The target is a bacterial histidine kinase.

Target sequence: MLCSDYQLSENDNLVSRSQAKRLTAGLDKFKKVVLDFSSINLIGQGFADEVFRVFQNDHPDIEIIPTNAGEDVMRMIMHVLNRK

Starting binder: PPLPEAAVRLLDRAAERVDDPAFRLRPGEDPADSVYLPVGLLPAGPPAEQPVFILIAALVDREALRARDPAARRRIARRGRRLAERVYRERFGQ

This is the structural model for those sequences.
Amino acid sequence: MLCSDYQLSENDNLVSRSQAKRLTAGLDKFKKVVLDFSSINLIGQGFADEVFRVFQNDHPDIEIIPTNAGEDVMRMIMHVLNRK
Amino acid sequence: PPLPEAAVRLLDRAAERVDDPAFRLRPGEDPADSVYLPVGLLPAGPPAEQPVFILIAALVDREALRARDPAARRRIARRGRRLAERVYRERFGQ
């Protein structure tokens, strides 16, 4: 049972904050960033926080638009945006 | 070195999505200021113990969104693919 440690499908693994930093590297030159999540079922809290809160707070003039995001991905995004 | 097959497929899918409403530019928006990033599982440098979700940017050209001629759309999409390949190499090249 090699998959017993995963509660998720193999194509929706958690994404670390460092991977999110790699994604956002160089995006500060754009005004509009469309992220297409059609191949992703779930994102990690660290990834979502880095992209949608930390990077967004550092660049309030950049529009970040998630598209084709499933319910679980959108729930994580809303979770990090609603933290106090 | 050649791009991984998974990255080629993501870039090809981005080029096929040039008509996606999410890429539509609002009046006054400059296509050079916009980027489309397919989120996917990509290798990142040496064999990673975890797949990388890092995306390949495909610049969405406003002219591609408005082109009615399928051949013109394909030409614009191929240009976008070449730009995305360059960005991929810059982000993942050593």

The structures and the effects on binding are all computed, not measured, and may be mistaken.

We begin with tryptophan in place of Val35, on a strand of the binder. The starting design has no reliable placement on the target, so we cannot say what the valine touches. The change is predicted to weaken binding. The placement stays uncertain, leaving no contacts to explain why.

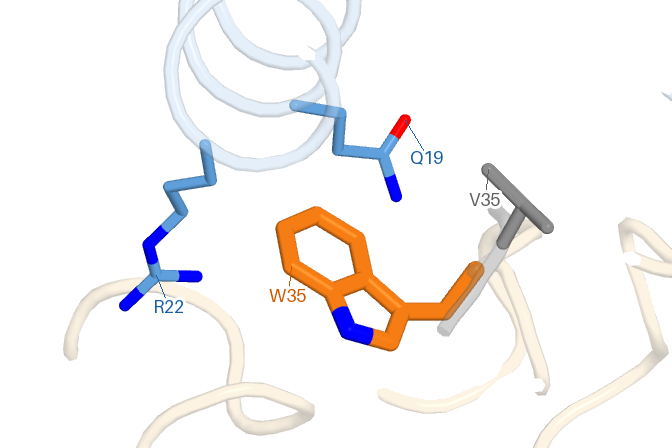
Tryptophan (orange) in place of Val35 (gray), with target Gln19 and Arg22 (blue). In every panel, a dashed line is a polar contact in that particular model; the text goes by what most predictions agree on, which may be fewer bonds.

Next comes methionine in place of Leu41, a binder helix residue whose contacts are equally unknown. This too is predicted to weaken binding, and with no settled complex, the cause stays open.

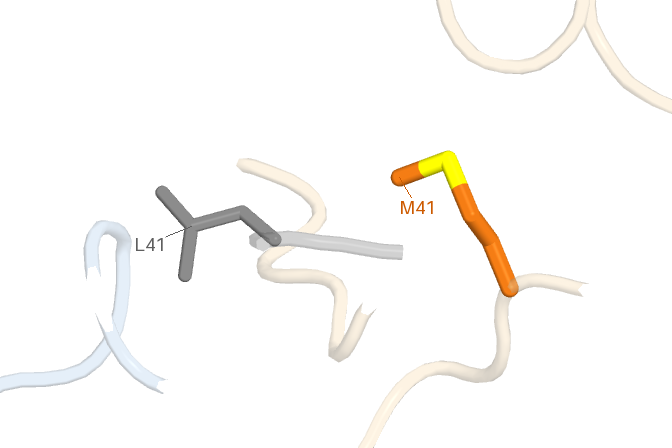
Methionine in place of Leu41, with no target residue near enough to show.

In a binder loop, we have glycine in place of Ala44, again with no known partner. Predicted binding is about the same, so the starting design remains the running best. The glycine makes no consistent contact with the target, which may be why it matters little.

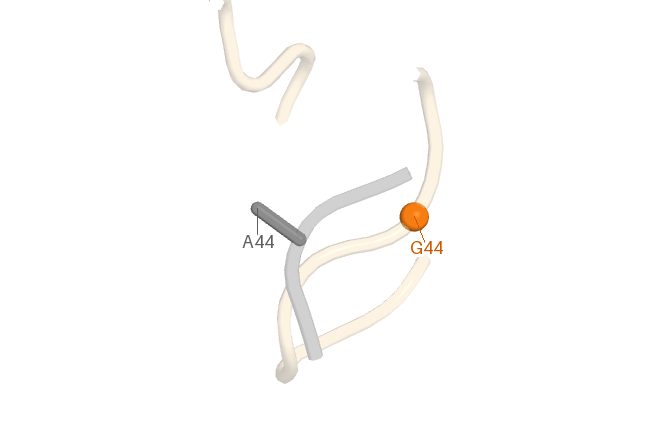
Glycine in place of Ala44, with no target residue nearby.

What about glutamine in place of Glu29? This removes a charge from a binder loop whose contacts we cannot yet assign. It is predicted to weaken binding, though the complex is too uncertain to supply a reason.

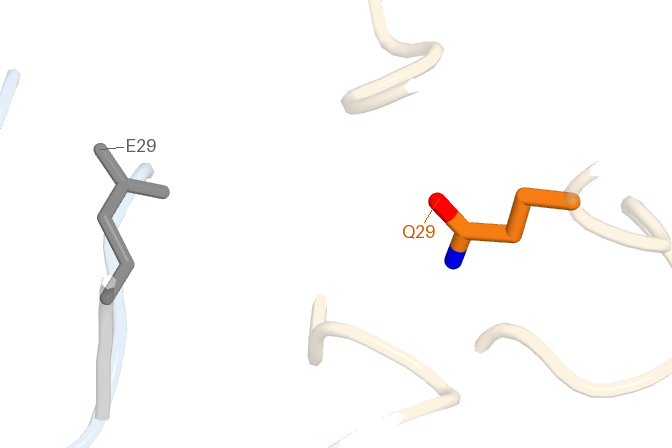
Glutamine in place of Glu29, with no target residue in range.

Now take lysine in place of Phe53, a binder helix residue with no established contacts. This change is predicted to strengthen binding, and the design becomes the running best. The binder now has a definite placement, in which Lys53 just grazes target Leu23. So light a touch hardly explains the gain; perhaps trading an aromatic ring for a charge discourages competing ways of docking.

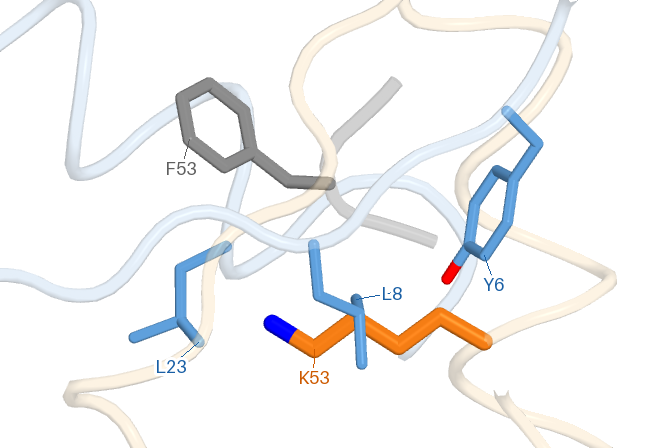
Lysine in place of Phe53, with target Tyr6, Leu8 and Leu23.

Keeping Lys53, we put aspartate in place of Leu37. This strand residue rests against target Leu23, Leu27 and Leu35, while its backbone hydrogen-bonds to those of target Val34 and Asp36. The change is predicted to weaken binding greatly, and the binder loses its clear placement. Burying a charge among leucines is probably costly, and may disrupt the strand pairing too.

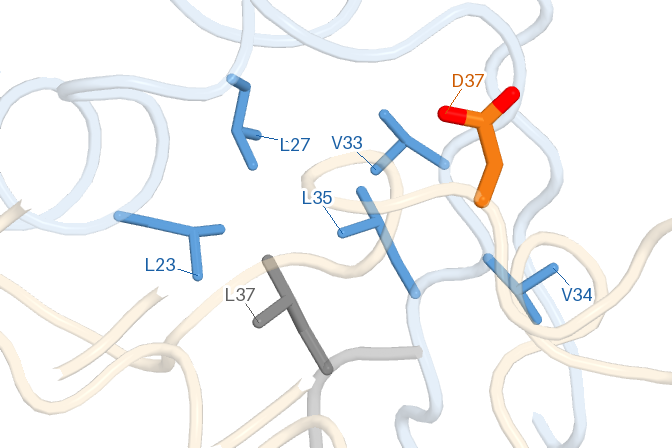
Aspartate in place of Leu37, with target Leu23, Leu27, Val33, Val34 and Leu35.

The next design has leucine in place of Pro43, a binder helix residue lying against target Tyr6. It is predicted to strengthen binding by a wide margin, so Leu43 joins Lys53 in the running best. The leucine only brushes target Leu14, Gln19, Leu23 and Phe47, but the whole binder moves. Its Arg13 gains a salt bridge to target Asp36 and its Tyr36 meets target Thr67, while its Ala6 leaves target Tyr6 and its Leu37 leaves target Leu27. Replacing a rigid proline with a longer, helix-friendly residue may let the binder seat itself better.

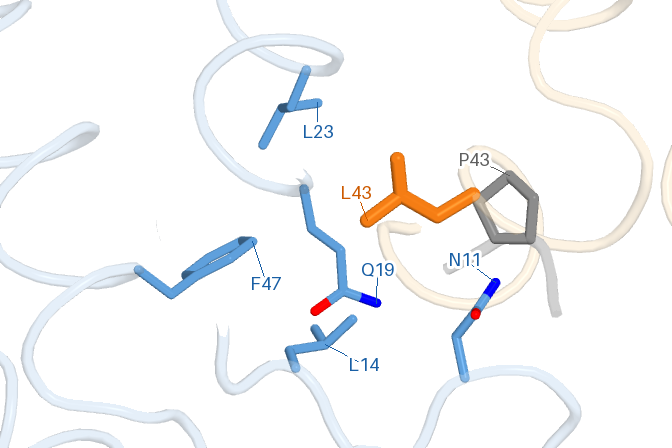
Leucine in place of Pro43, with target Asn11, Leu14, Gln19, Leu23 and Phe47.

Now consider methionine in place of Pro38, which sits on the binder's strand in light contact with target Asp36. This is predicted to weaken binding sharply, and no dependable complex emerges. The proline may matter more for shaping the backbone than for anything it touches.

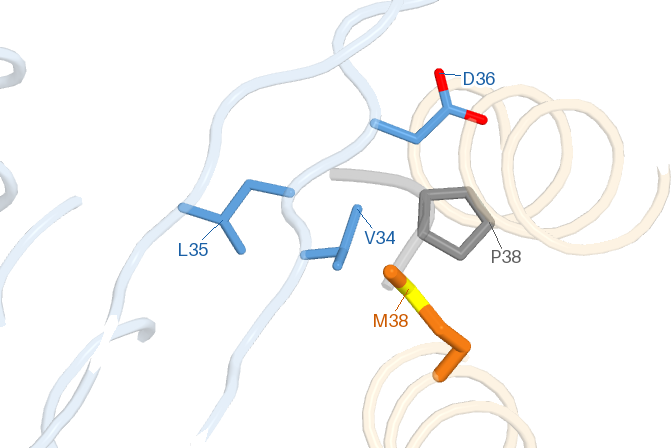
Methionine in place of Pro38, with target Val34, Leu35 and Asp36.

We move to tryptophan in place of Ile54, which reaches from a binder helix to target Phe30. The design is predicted to weaken binding considerably. The tryptophan finds no lasting contact, and the binder shifts. Its Leu37 picks up target Leu23 and Leu27, but its Arg13, Ala22 and Tyr36 lose target Asp36, Val34 and Thr67, respectively. The double ring is probably too bulky for the space beside Phe30.

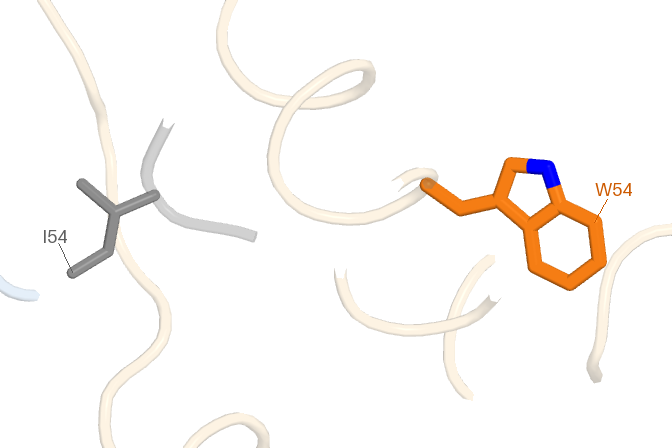
Tryptophan in place of Ile54, with no target residue close enough to draw.

Then we have leucine in place of Val39. From the helix following the binder's strand, this valine presses against target Leu35 and Phe37 and makes a backbone hydrogen bond with target Asp36. The change is predicted to weaken binding severely, leaving the placement uncertain. Both side chains are hydrophobic, so shape is the likely issue: leucine is longer and branches farther from the backbone.

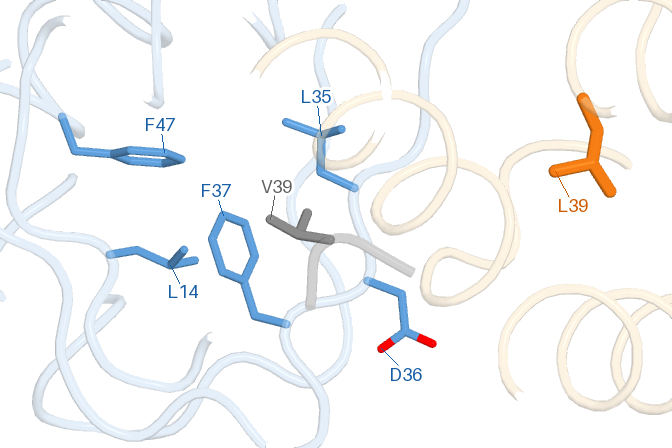
Leucine in place of Val39, with target Leu14, Leu35, Asp36, Phe37 and Phe47.

What happens with aspartate in place of Phe23, a binder loop residue that covers target Val34? It is predicted to weaken binding by a large amount. The aspartate merely skims target Lys32 and Ile65, and the binder moves, gaining contact with target Leu27 and Ile40. Meanwhile its Ala22 leaves target Val34, and its Asp20 and Tyr36 both let go of target Thr67. A small, charged group is presumably a poor cover for that hydrophobic patch.

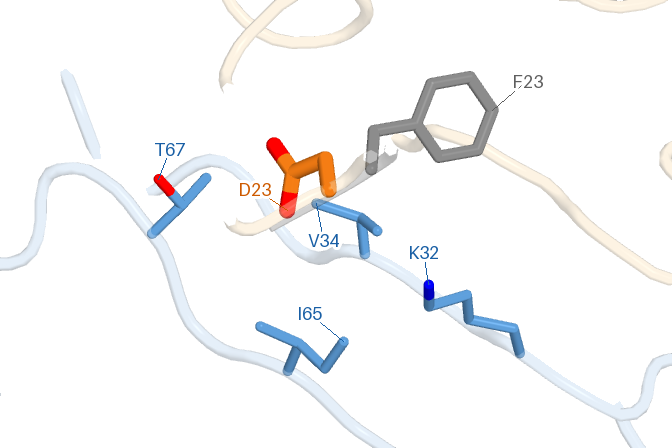
Aspartate in place of Phe23, with target Lys32, Val34, Ile65 and Thr67.

Farther along the binder's loop comes tyrosine in place of Arg26. The arginine forms a salt bridge with target Glu63, but also lies near the positive charge of target Lys32. The swap is predicted to weaken binding greatly. Tyrosine settles against target Lys32 and Ile65, yet the salt bridge is gone, and binder Ala22 and Phe23 both come off target Val34. Those losses seem to outweigh the new packing and any relief from repulsion.

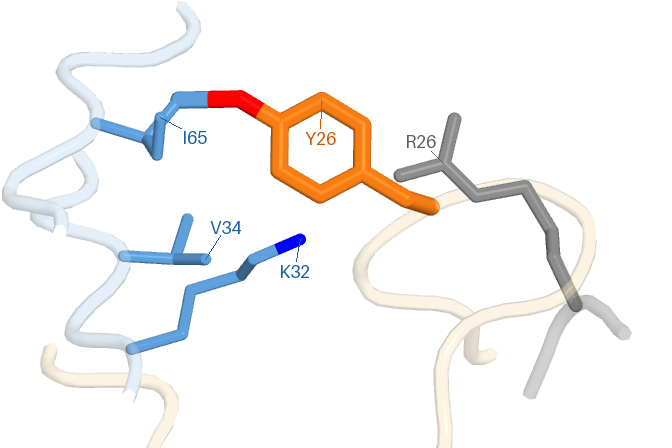
Tyrosine in place of Arg26, with target Lys32, Val34 and Ile65.

Next is glutamate in place of Arg17, a binder loop residue just within reach of target Asp36. Reversing this charge is predicted to weaken binding steeply. The glutamate holds no steady contact, and binder Arg13, Tyr36 and Ile54 lose target Asp36, Thr67 and Phe30, respectively. Binder Leu37 regains target Leu27, while binder Arg91 approaches the like-charged target Arg22. Repulsion between the glutamate and target Asp36 could set off these rearrangements.

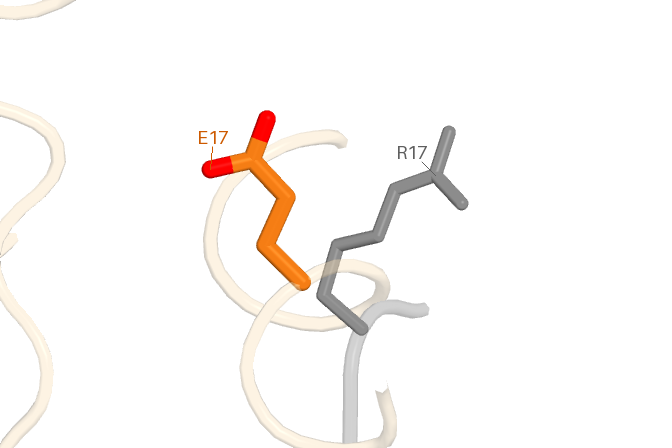
Glutamate in place of Arg17, with no target residue nearby.

Now we put leucine in place of Gly40, a binder helix position in faint contact with target Ile40. This is predicted to weaken binding a great deal, and the binder no longer docks in a defined way. There may be no room for a large side chain here.

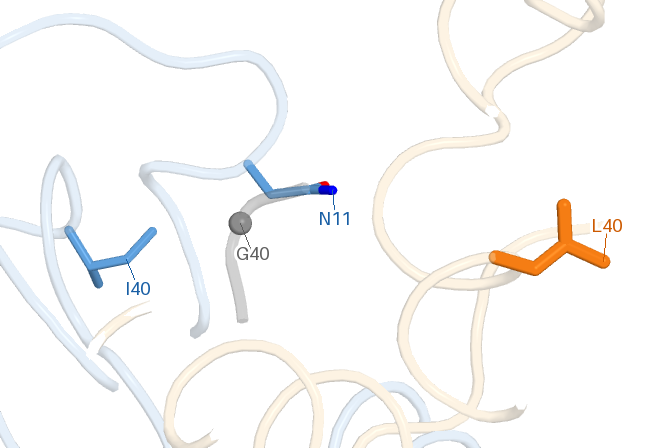
Leucine in place of Gly40, with target Asn11 and Ile40.

Another design has asparagine in place of Asp61, a binder helix residue with no consistent target contact. It is predicted to strengthen binding, and Asn61 is carried into the running best. The asparagine has no steady partner either, although binder Asp20 now nestles against target Thr67. Removing the charge may help indirectly, but the contacts do not show how.

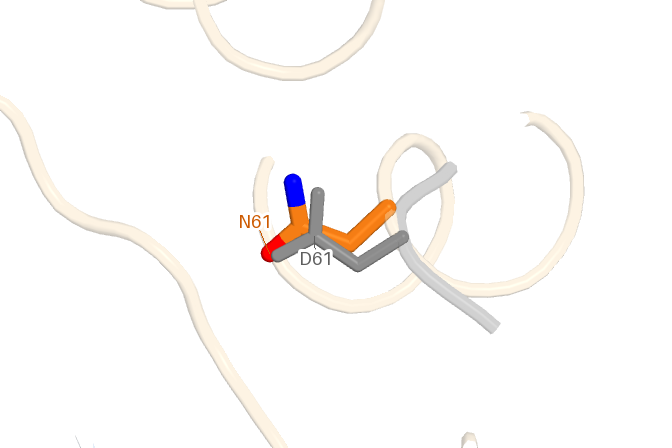
Asparagine in place of Asp61, with no target residue in range.

We turn to glutamine in place of the binder's Leu43, which by now leans on target Gln19. Predicted binding is essentially unchanged, and the running best keeps its leucine. The glutamine lies against target Leu14 instead. Since a polar residue does about as well, the earlier gain probably owes more to losing proline, or to added reach, than to hydrophobicity.

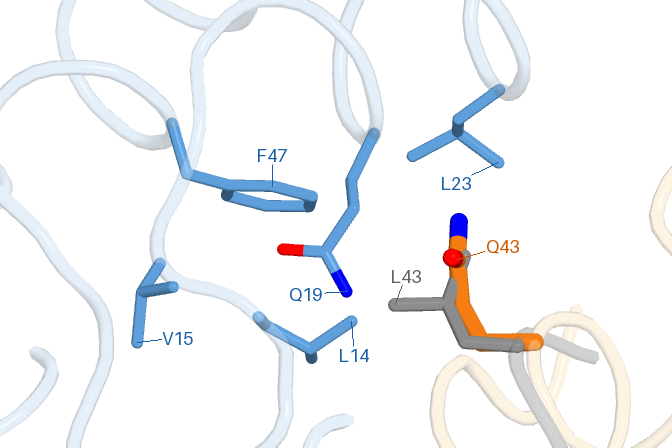
Glutamine in place of Leu43, with target Leu14, Val15, Gln19, Leu23 and Phe47.

The best design overall therefore carries leucine in place of Pro43, lysine in place of Phe53 and asparagine in place of Asp61. Together they are predicted to strengthen binding greatly over the start, with a confidently modelled interface.

Final binder: PPLPEAAVRLLDRAAERVDDPAFRLRPGEDPADSVYLPVGLLLAGPPAEQPVKILIAALVNREALRARDPAARRRIARRGRRLAERVYRERFGQ

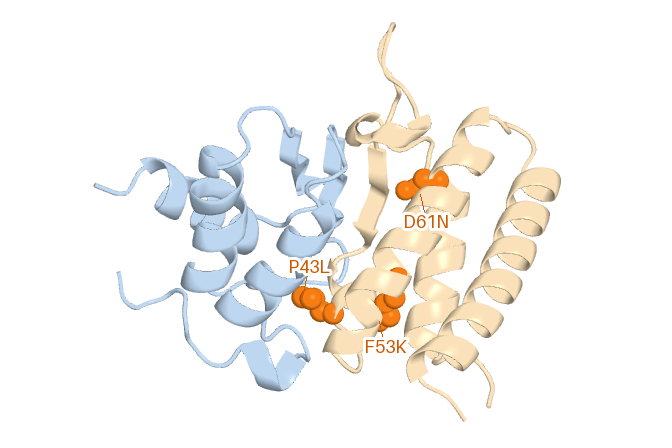
The final complex, with the target pale blue, the binder pale orange and the changed side chains as orange spheres.

So what does this target want? The predictions favor a binder whose backbone, at positions 33, 35, 37 and 39, pairs with the target stretch from Lys31 to Asp36. Around that pairing they favor closely fitted hydrophobic side chains: Leu37 and Val39 on target Leu35, Val35 and Ile54 on target Phe30, and Phe23 on target Val34, alongside Tyr36. Among the binder's charged residues, they favor Arg26 facing target Glu63 and Arg17 near target Asp36. Its helices do better with leucine or glutamine at 43, lysine at 53 and asparagine at 61, probably for indirect reasons.

The predictions argue against acidic residues at binder positions 17, 23 and 37, against extra bulk at 35, 39, 40 and 54, and against treating all prolines alike: Pro43 is better replaced, while Pro38 appears worth keeping.